# Substitutions in a minibinder against a DUF3467 domain-containing protein

The starting design was a 94-residue minibinder modelled against a DUF3467 domain-containing protein. All structures and outcomes here came from computer prediction, and none was measured in an assay.

Target sequence: MDTPPPEIQIEIDEPTAKGLYTNLALISHSETEFVLDFTFLQPQPRKAKVHTRIITSPVHAKRFLWALQDNLRKFETRFGEIQAGRPPQEGSKPVDFYQ

Starting design: GDVTFDGGMLRFKDKDGRDVTIVFLSDAALEIFMKILEIAIKILDKDKDDKDDKDIDDEEAEEVKSFFADNPDVFKNLFESKDLKSLLKLLENQ

In silico complex, binder last:
């Protein structure tokens, strides 16, 4: 009767573990869902097809953003600033690590 | 609606008024996208010009048609709803 509590194990099959390269994404939303489409836009032939569609909630998208920002901050602390070109400037908010 | 481009992000509203962002994760992806625009502009200019103009390669025209057939309608909506020459100029001025 006294077994260890069950563990939730996260598994990944081999095709998924190989990952998918992406160089173009589309982000859109409705009131209830965010849709993230990922594709690889090929130089020759000039061809793209969405290879992954992620559908998630606004709350989950926001939590994902927080986690990604935190991971990027840690990366930059260890390895230096990521040079990602010009940040958005249209009255948008730079990432503010002190808030 | 208005179209903006900065930080590798092309922002616009689709035909239903929804906010859409296309994110060019690499400079190479942006360059390929601009080339597709150039070909689409040539296709549209040919339709306005005399029918004996054959400057567009059939293979290039087929690549652009295949691009729209294989991709989400958002690309088609963007290309149909905007002045493509102005869009290309916006992307080039990054």
């Amino acid at each position: 009767m006294d077994t260890p509590p069950p563990e939730i194990q996260i598994e990944i099959d081999e095709p998924t573990a190989k990952g998918l390269y992406t160089n173009l994404a589309l982000i859109s939303h409705s009131e209830t869902e965010f849709v993230l489409d990922f594709t690889f836009l090929q130089p020759q032939p000039r061809k793209a097809k969405v290879h992954t569609r992620i559908i998630t909630s606004p709350v989950h998208a926001k939590r994902f953003l927080w986690a990604l920002q935190d991971n990027l901050r840690k990366f930059e602390t260890r390895f230096g600033e990521i040079q990602a070109g010009r940040p958005p400037q249209e009255g948008s908010k730079p990432v503010d690590f002190y808030q | 609606g208005d179209v903006t481009f900065d930080g590798g992000m092309l922002r616009f509203k689709d035909k239903d008024g929804r906010d859409v962002t296309i994110v060019f994760l690499s400079d190479a992806a942006l360059e390929i996208f601009m080339k597709i625009l150039e070909i689409a502009i040539k296709i549209l200019d040919k339709d306005k010009d005399d029918k004996d103009d054959k400057d567009i390669d059939d293979e290039e025209a087929e690549e652009v048609k295949s691009f729209f057939a294989d991709n989400p309608d958002v690309f088609k909506n963007l290309f149909e709803s905007k002045d493509l020459k102005s869009l290309l100029k916006l992307l080039e001025n990054q």

The binder's third strand paired with a target strand, through backbone hydrogen bonds from binder T21, V23 and L25 to target I27, A25 and N23. Binder I22 and F24 lay against target L24. The first two helices met the target's L41–A48 loop, where binder E63 formed a salt bridge with target R46. Binder D6, M9 and Q94 reached target R86–Q89.

Each trial was compared with the reference, the highest-ranked design up to that point. Substitutions are always in the binder, and target residues are marked as such.

## Trial 1: S26→T, I32→T, V74→L

With S26→T, I32→T and V74→L, predicted affinity was essentially unchanged, and the starting design remained the reference. In helix 1, the smaller T32 kept contact with target L41 and P43 but lost Q42. L74 met target L26 as valine had, and T26 stayed at the fringe of the interface.

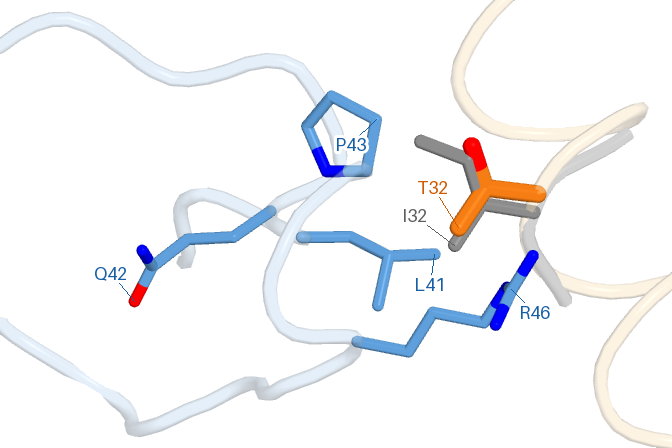
I32→T beside target L41, Q42, P43 and R46, with the old side chain gray, the new one orange and the target blue. These views use one predicted model apiece and draw its polar contacts as dashes; the description keeps to bonds found in a majority of the models.

## Trial 2: T4→M, S26→D, A29→G, K35→E

The design carrying T4→M, S26→D, A29→G and K35→E was predicted to bind worse. D26 gained a hydrogen bond to target Y21 and E35 a salt bridge with target R46, while M4 only grazed the target. G29 gave up alanine's contact with target N23. That loss, and glycine's tendency to loosen a helix, may have outweighed the gains.

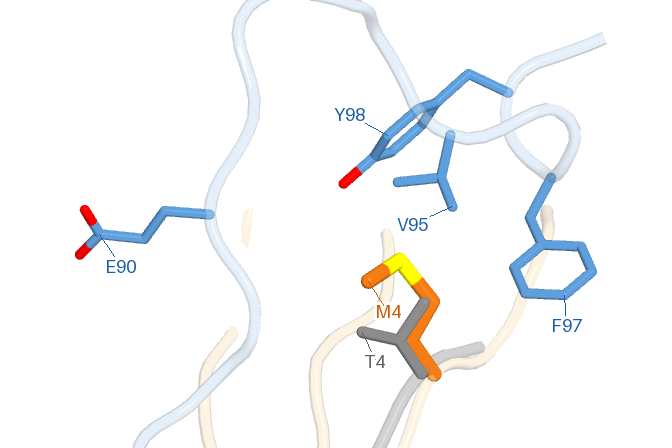
T4→M with target E90, V95, F97 and Y98.

## Trial 3: R11→K, V23→L, K35→A, F75→Y

R11→K, V23→L, K35→A and F75→Y left the ranking about level. L23 kept the backbone bond to target A25 but lost touch with I27, while Y75 added contact with target L24. K11 and A35 had no lasting contacts. Lysine at 35 had rested against the likewise positive target R46, so it was probably little loss.

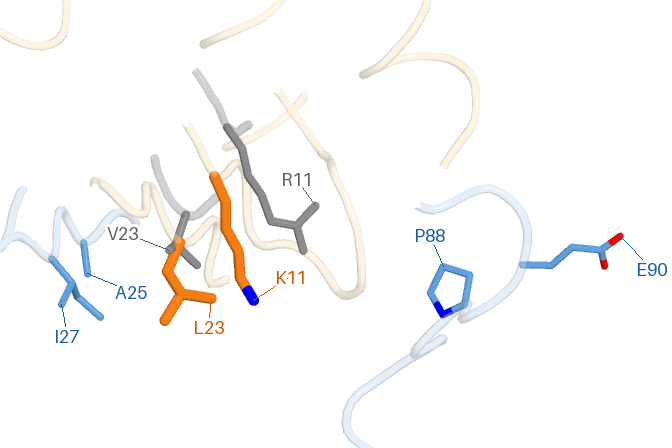
V23→L and R11→K with target A25, I27, P88 and E90.

## Trial 4: I22→M, K35→E, E59→K, V74→L

Predicted affinity was higher with I22→M, K35→E, E59→K and V74→L, and this design became the reference. E35 replaced a like-charge pairing with a salt bridge to target R46, which binder E60 also engaged. Flexible M22 lay against the hydrophobic target L24 and L26, as isoleucine had. L74 still met target L26, and K59 made no contact. The charge reversal at 35 was a plausible contributor, though it had also been present in the lower-ranked trial 2.

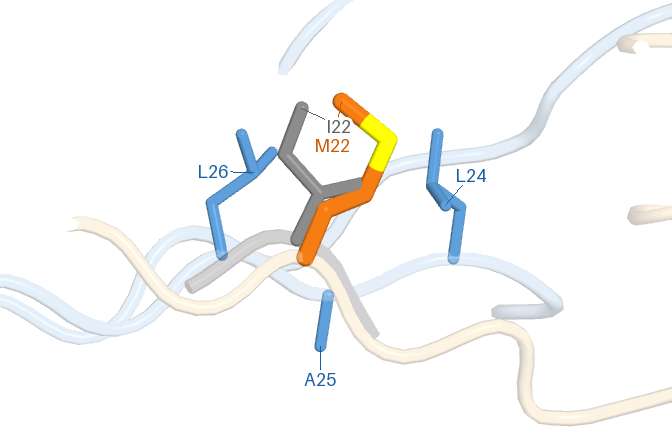
I22→M with target L24, A25 and L26.

## Trial 5: G1→H, L25→Q, I32→F

G1→H, L25→Q and I32→F were expected to reduce affinity sharply. Q25 kept the backbone bond to target N23 and bonded to Y21, but lost leucine's contacts with target T22 and L24. H1 lay clear of the target, while the larger F32 reached target R46. The binder shifted and its E63 lost the salt bridge, suggesting that the added bulk or the polar residue at 25 had unseated it.

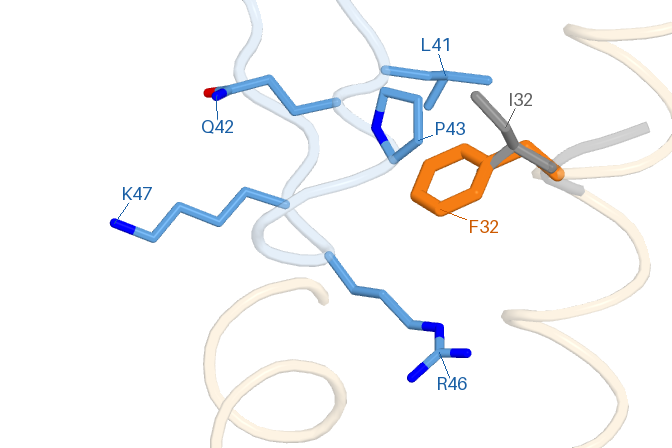
I32→F with target L41, Q42, P43, R46 and K47.

## Trial 6: L25→Y, A29→S, F67→R

The combination of L25→Y, A29→S and F67→R ranked lower. Y25 and S29 added hydrogen bonds to target T22 and N23, respectively. In helix 2, however, R67 lost the phenyl ring's contacts with target K47 and A48, and binder E60 lost its salt bridge. A positive charge probably suited this basic loop poorly.

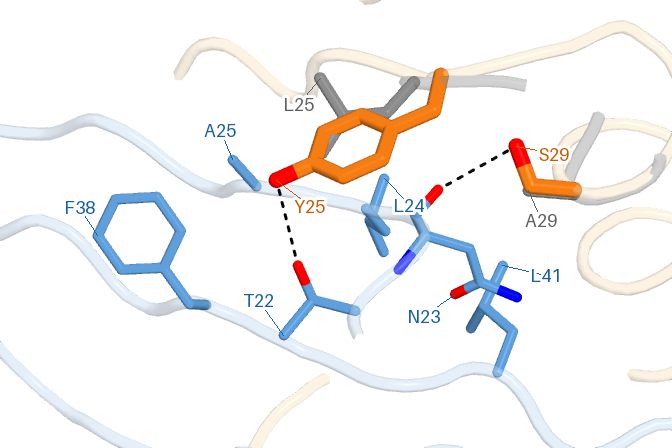
L25→Y and A29→S with target T22, N23, L24, A25, F38 and L41.

## Trial 7: I32→T, N71→A, N77→V, D83→N

I32→T, N71→A, N77→V and D83→N made no clear difference to predicted binding. T32 retained only target L41, A71 lost a faint contact with target A48, and V77 stayed off the interface. N83 settled against target F97. These small exchanges appeared to be tolerated.

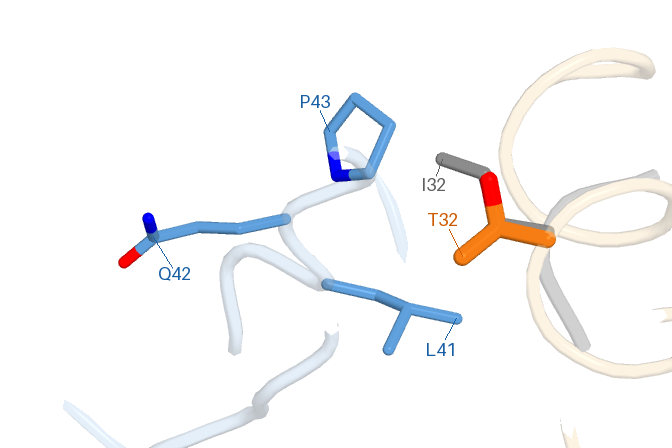
I32→T with target L41, Q42 and P43.

## Trial 8: G1→F, L74→I, E80→F, L90→E

With G1→F, L74→I, E80→F and L90→E, the design was expected to be a weaker binder. None of the new side chains held a contact with the target. I74 lost leucine's contact with target L26, and the charged E90 lost a hydrophobic contact with target V95. Those losses may have mattered, and the added aromatic rings supplied no replacement.

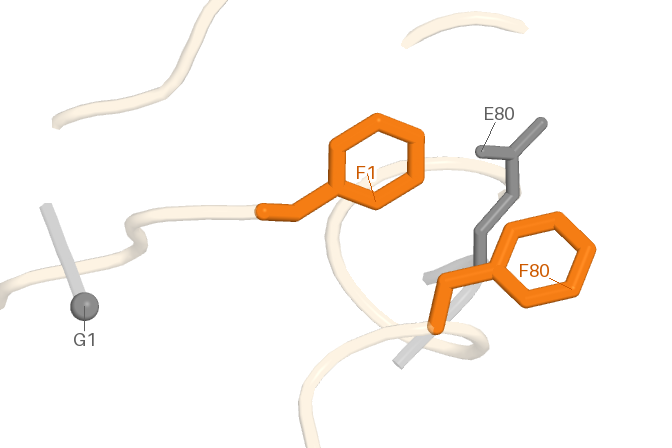
G1→F and E80→F, with the old binder laid onto the new pose and no target residue near enough to draw.

## Trial 9: V3→I, I32→T, D83→N

The design with V3→I, I32→T and D83→N ranked alongside the reference. I3 lost valine's backbone bond to target V95 and its contact with F97, and this time N83 made no contact. T32 again kept only target L41. The hold on the target's C-terminal tail therefore seemed dispensable.

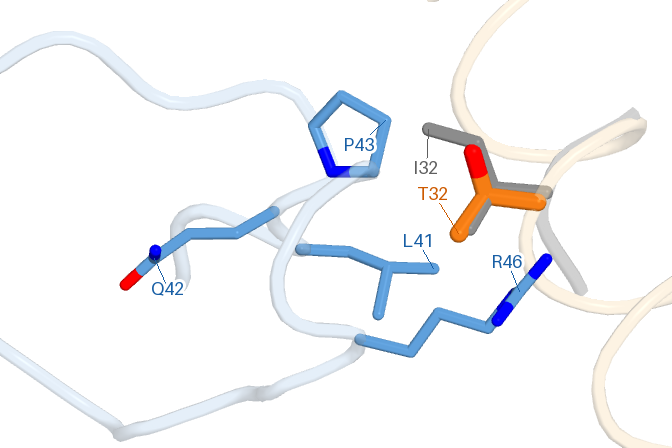
I32→T with target L41, Q42, P43 and R46.

## Trial 10: R18→L, T21→G, M22→V

Predicted affinity was far lower after R18→L, T21→G and M22→V, all in the pairing strand. G21 kept the backbone bond to target I27, V22 still met target L24 and L26, and L18 remained marginal. The contacts did not explain the drop. Glycine may have made the strand too flexible, or valine may have filled the space less well.

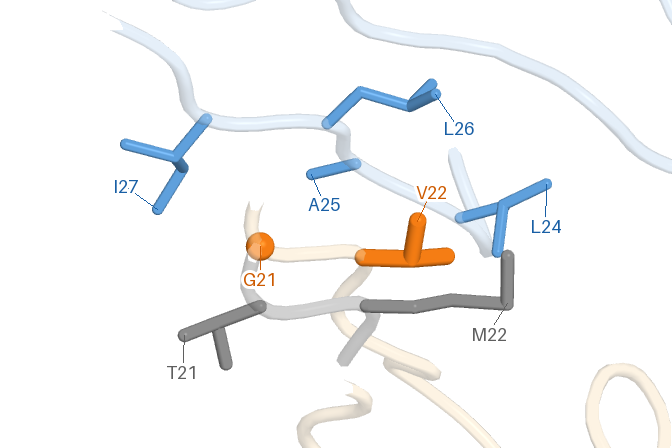
M22→V and T21→G with target L24, A25, L26 and I27.

## Trial 11: R18→F, T21→A, V23→I, E35→L

R18→F, T21→A, V23→I and E35→L were predicted to make binding worse. The strand pairing survived, F18 gained contact with target H29 and S30, and I23 with target I27. Uncharged L35 could not form a salt bridge with target R46, and binder E63 lost its bridge too. Weaker charge pairing was a likely cost, as was replacing strand-favoring threonine.

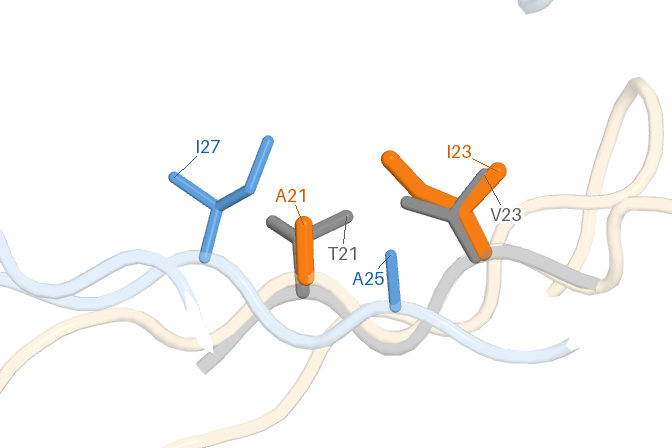
V23→I and T21→A with target A25 and I27.

## Trial 12: A28→Q, I32→T, K85→R

A28→Q, I32→T and K85→R were expected to enhance affinity, and this design became the reference. Alanine at 28, in helix 1, had made no contact. The longer, polar Q28 hydrogen-bonded to target N23 and the backbone of L41 and lay against P43, linking the target's strand and loop. T32 met target L41, P43 and R46, while R85 stayed off the interface. Since I32→T had appeared in several level trials, Q28 was the likeliest source of the gain, though it was not tested alone.

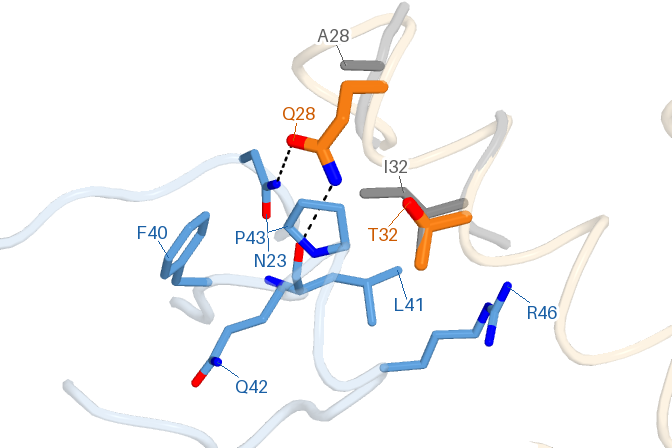
I32→T and A28→Q with target N23, F40, L41, Q42, P43 and R46.

## Trial 13: R11→L, F33→W, E60→I

The design with R11→L, F33→W and E60→I ranked much lower. L11 gained contact with target P88, but I60 gave up the salt bridge to target R46, and binder T32 lost touch with that arginine. W33, like phenylalanine, only brushed target L41. The missing charge was a likely cause, although tryptophan may also have crowded the binder's fold.

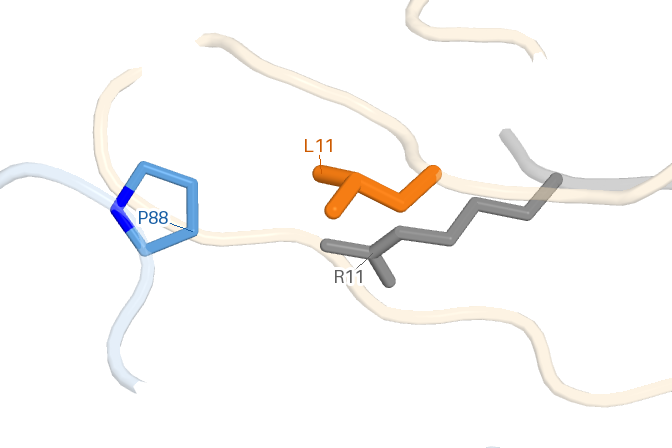
R11→L with target P88.

## Trial 14: A29→L, E35→I, E60→L, E63→D

A29→L, E35→I, E60→L and E63→D gave a far lower predicted affinity. The binder could not be placed reliably, so its new contacts were unknown. The substitutions removed or shortened every acidic side chain that had paired with target R46 and added bulk where alanine had met target N23. Either change could have disrupted the fit.

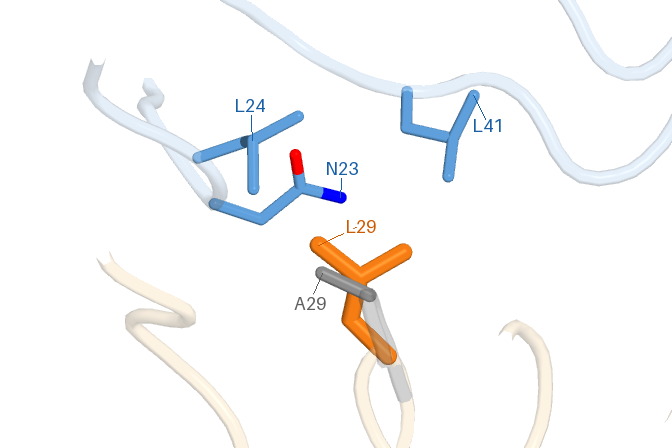
A29→L with target N23, L24 and L41.

## Trial 15: G7→Y, V23→M, F67→D

With G7→Y, V23→M and F67→D, the design was expected to be a much weaker binder. M23 added contacts with target A25 and I27, but D67 lost those with target K47 and A48. Y7 reached target G85, while its neighbor D6 let go of target P88 and Q89. Both a disturbed binder loop and the missing ring at 67 may have contributed.

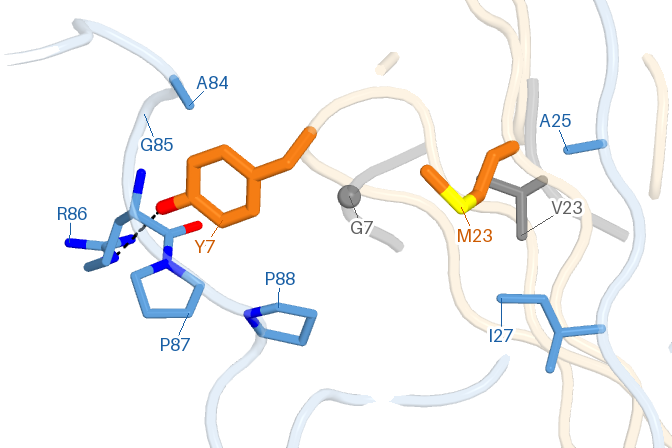
V23→M and G7→Y with target A25, I27 and A84–P88.

## Trial 16: G7→P, V20→M, E35→Q, N71→L

G7→P, V20→M, E35→Q and N71→L were predicted to reduce affinity. Q35 kept a hydrogen bond to target R46 but lacked the charge for a salt bridge, and L71 lost the bond to the backbone of target A48. P7 made no contact, and binder D6 loosened its hold on target Q89. M20's new contact with target S28 apparently did not compensate.

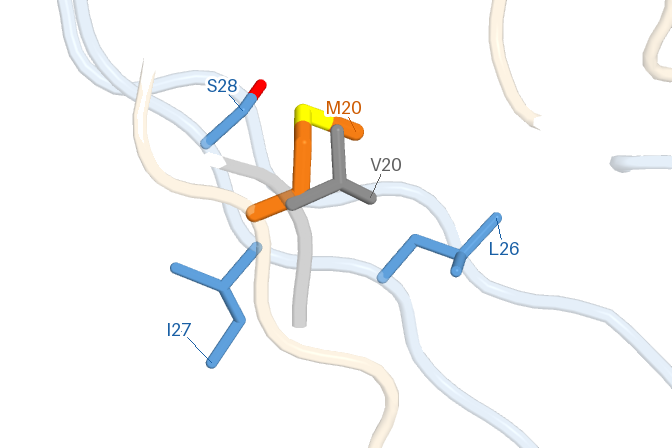
V20→M with target L26, I27 and S28.

## Trial 17: G7→Y, R11→F, S26→Q, E63→I

After G7→Y, R11→F, S26→Q and E63→I, the design was predicted to bind far worse. Q26 gained hydrogen bonds to target Y21 and N23, and F11 made no contact. I63 still met target P45 but could not pair with R46. Y7 lay against target P88, which binder D6 lost along with its side-chain-level packing against Q89. The lost charge and the rearranged loop probably outweighed the new bonds.

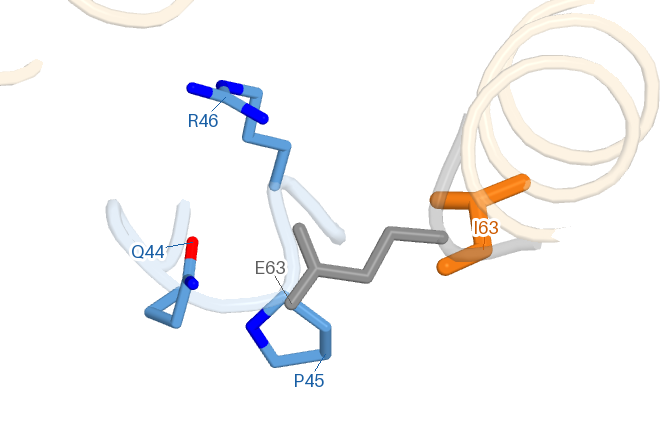
E63→I with target Q44, P45 and R46.

## Trial 18: R18→E, E60→D, S66→D

R18→E, E60→D and S66→D left predicted affinity about the same. D60 preserved the salt bridge with target R46, suggesting that charge mattered more than length there. E18 only skimmed target H29, and D66 stayed off the interface.

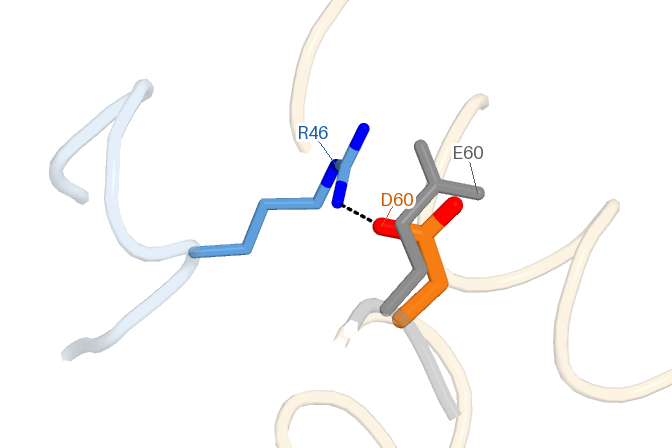
E60→D with target R46.

## The resulting design

The trial 12 design was the best overall, ranking above the start with a confidently predicted interface. It carried I22→M, K35→E, E59→K and V74→L from trial 4, plus A28→Q, I32→T and K85→R.

Final sequence: GDVTFDGGMLRFKDKDGRDVTMVFLSDQALETFMEILEIAIKILDKDKDDKDDKDIDDKEAEEVKSFFADNPDLFKNLFESKDLRSLLKLLENQ

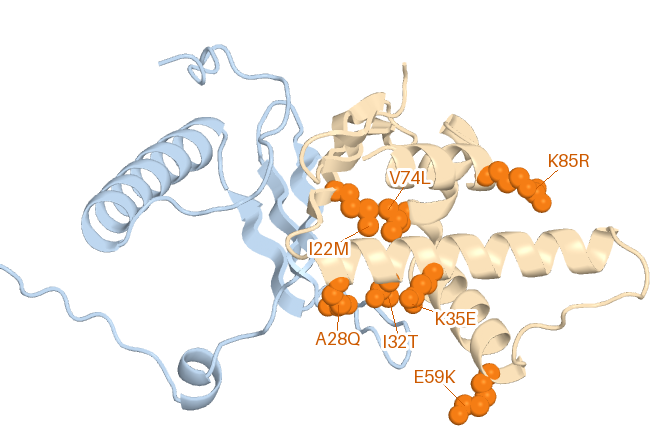
The final complex, with the target pale blue, the binder pale orange and side chains that differ from the start as orange spheres.

## What the predictions favored

Because substitutions came in groups, these preferences are inferences. The predictions favored a binder strand paired with target N23–I27, with threonine at 21 and hydrophobic M22, F24 and L25 covering target L24 and its neighbors. They also favored acidic side chains at binder 35, 60 and 63 around target R46, with aspartate tolerated at 60.

In helix 1, the preferred arrangement was glutamine at 28 bonding to target N23 and L41, alanine at 29, and threonine or isoleucine at 32. Binder F67 suited target K47 and A48, and a glycine at 7 appeared to help binder D6 stay against target P88 and Q89.

Changes to avoid, judging by the lower-ranked designs, were neutralizing the acidic cluster, putting a charge at 67, placing a large ring at 32, and replacing G7, T21, L25 or A29. Extra hydrogen bonds or hydrophobic contacts at the edges did not rescue predicted affinity when these features were lost.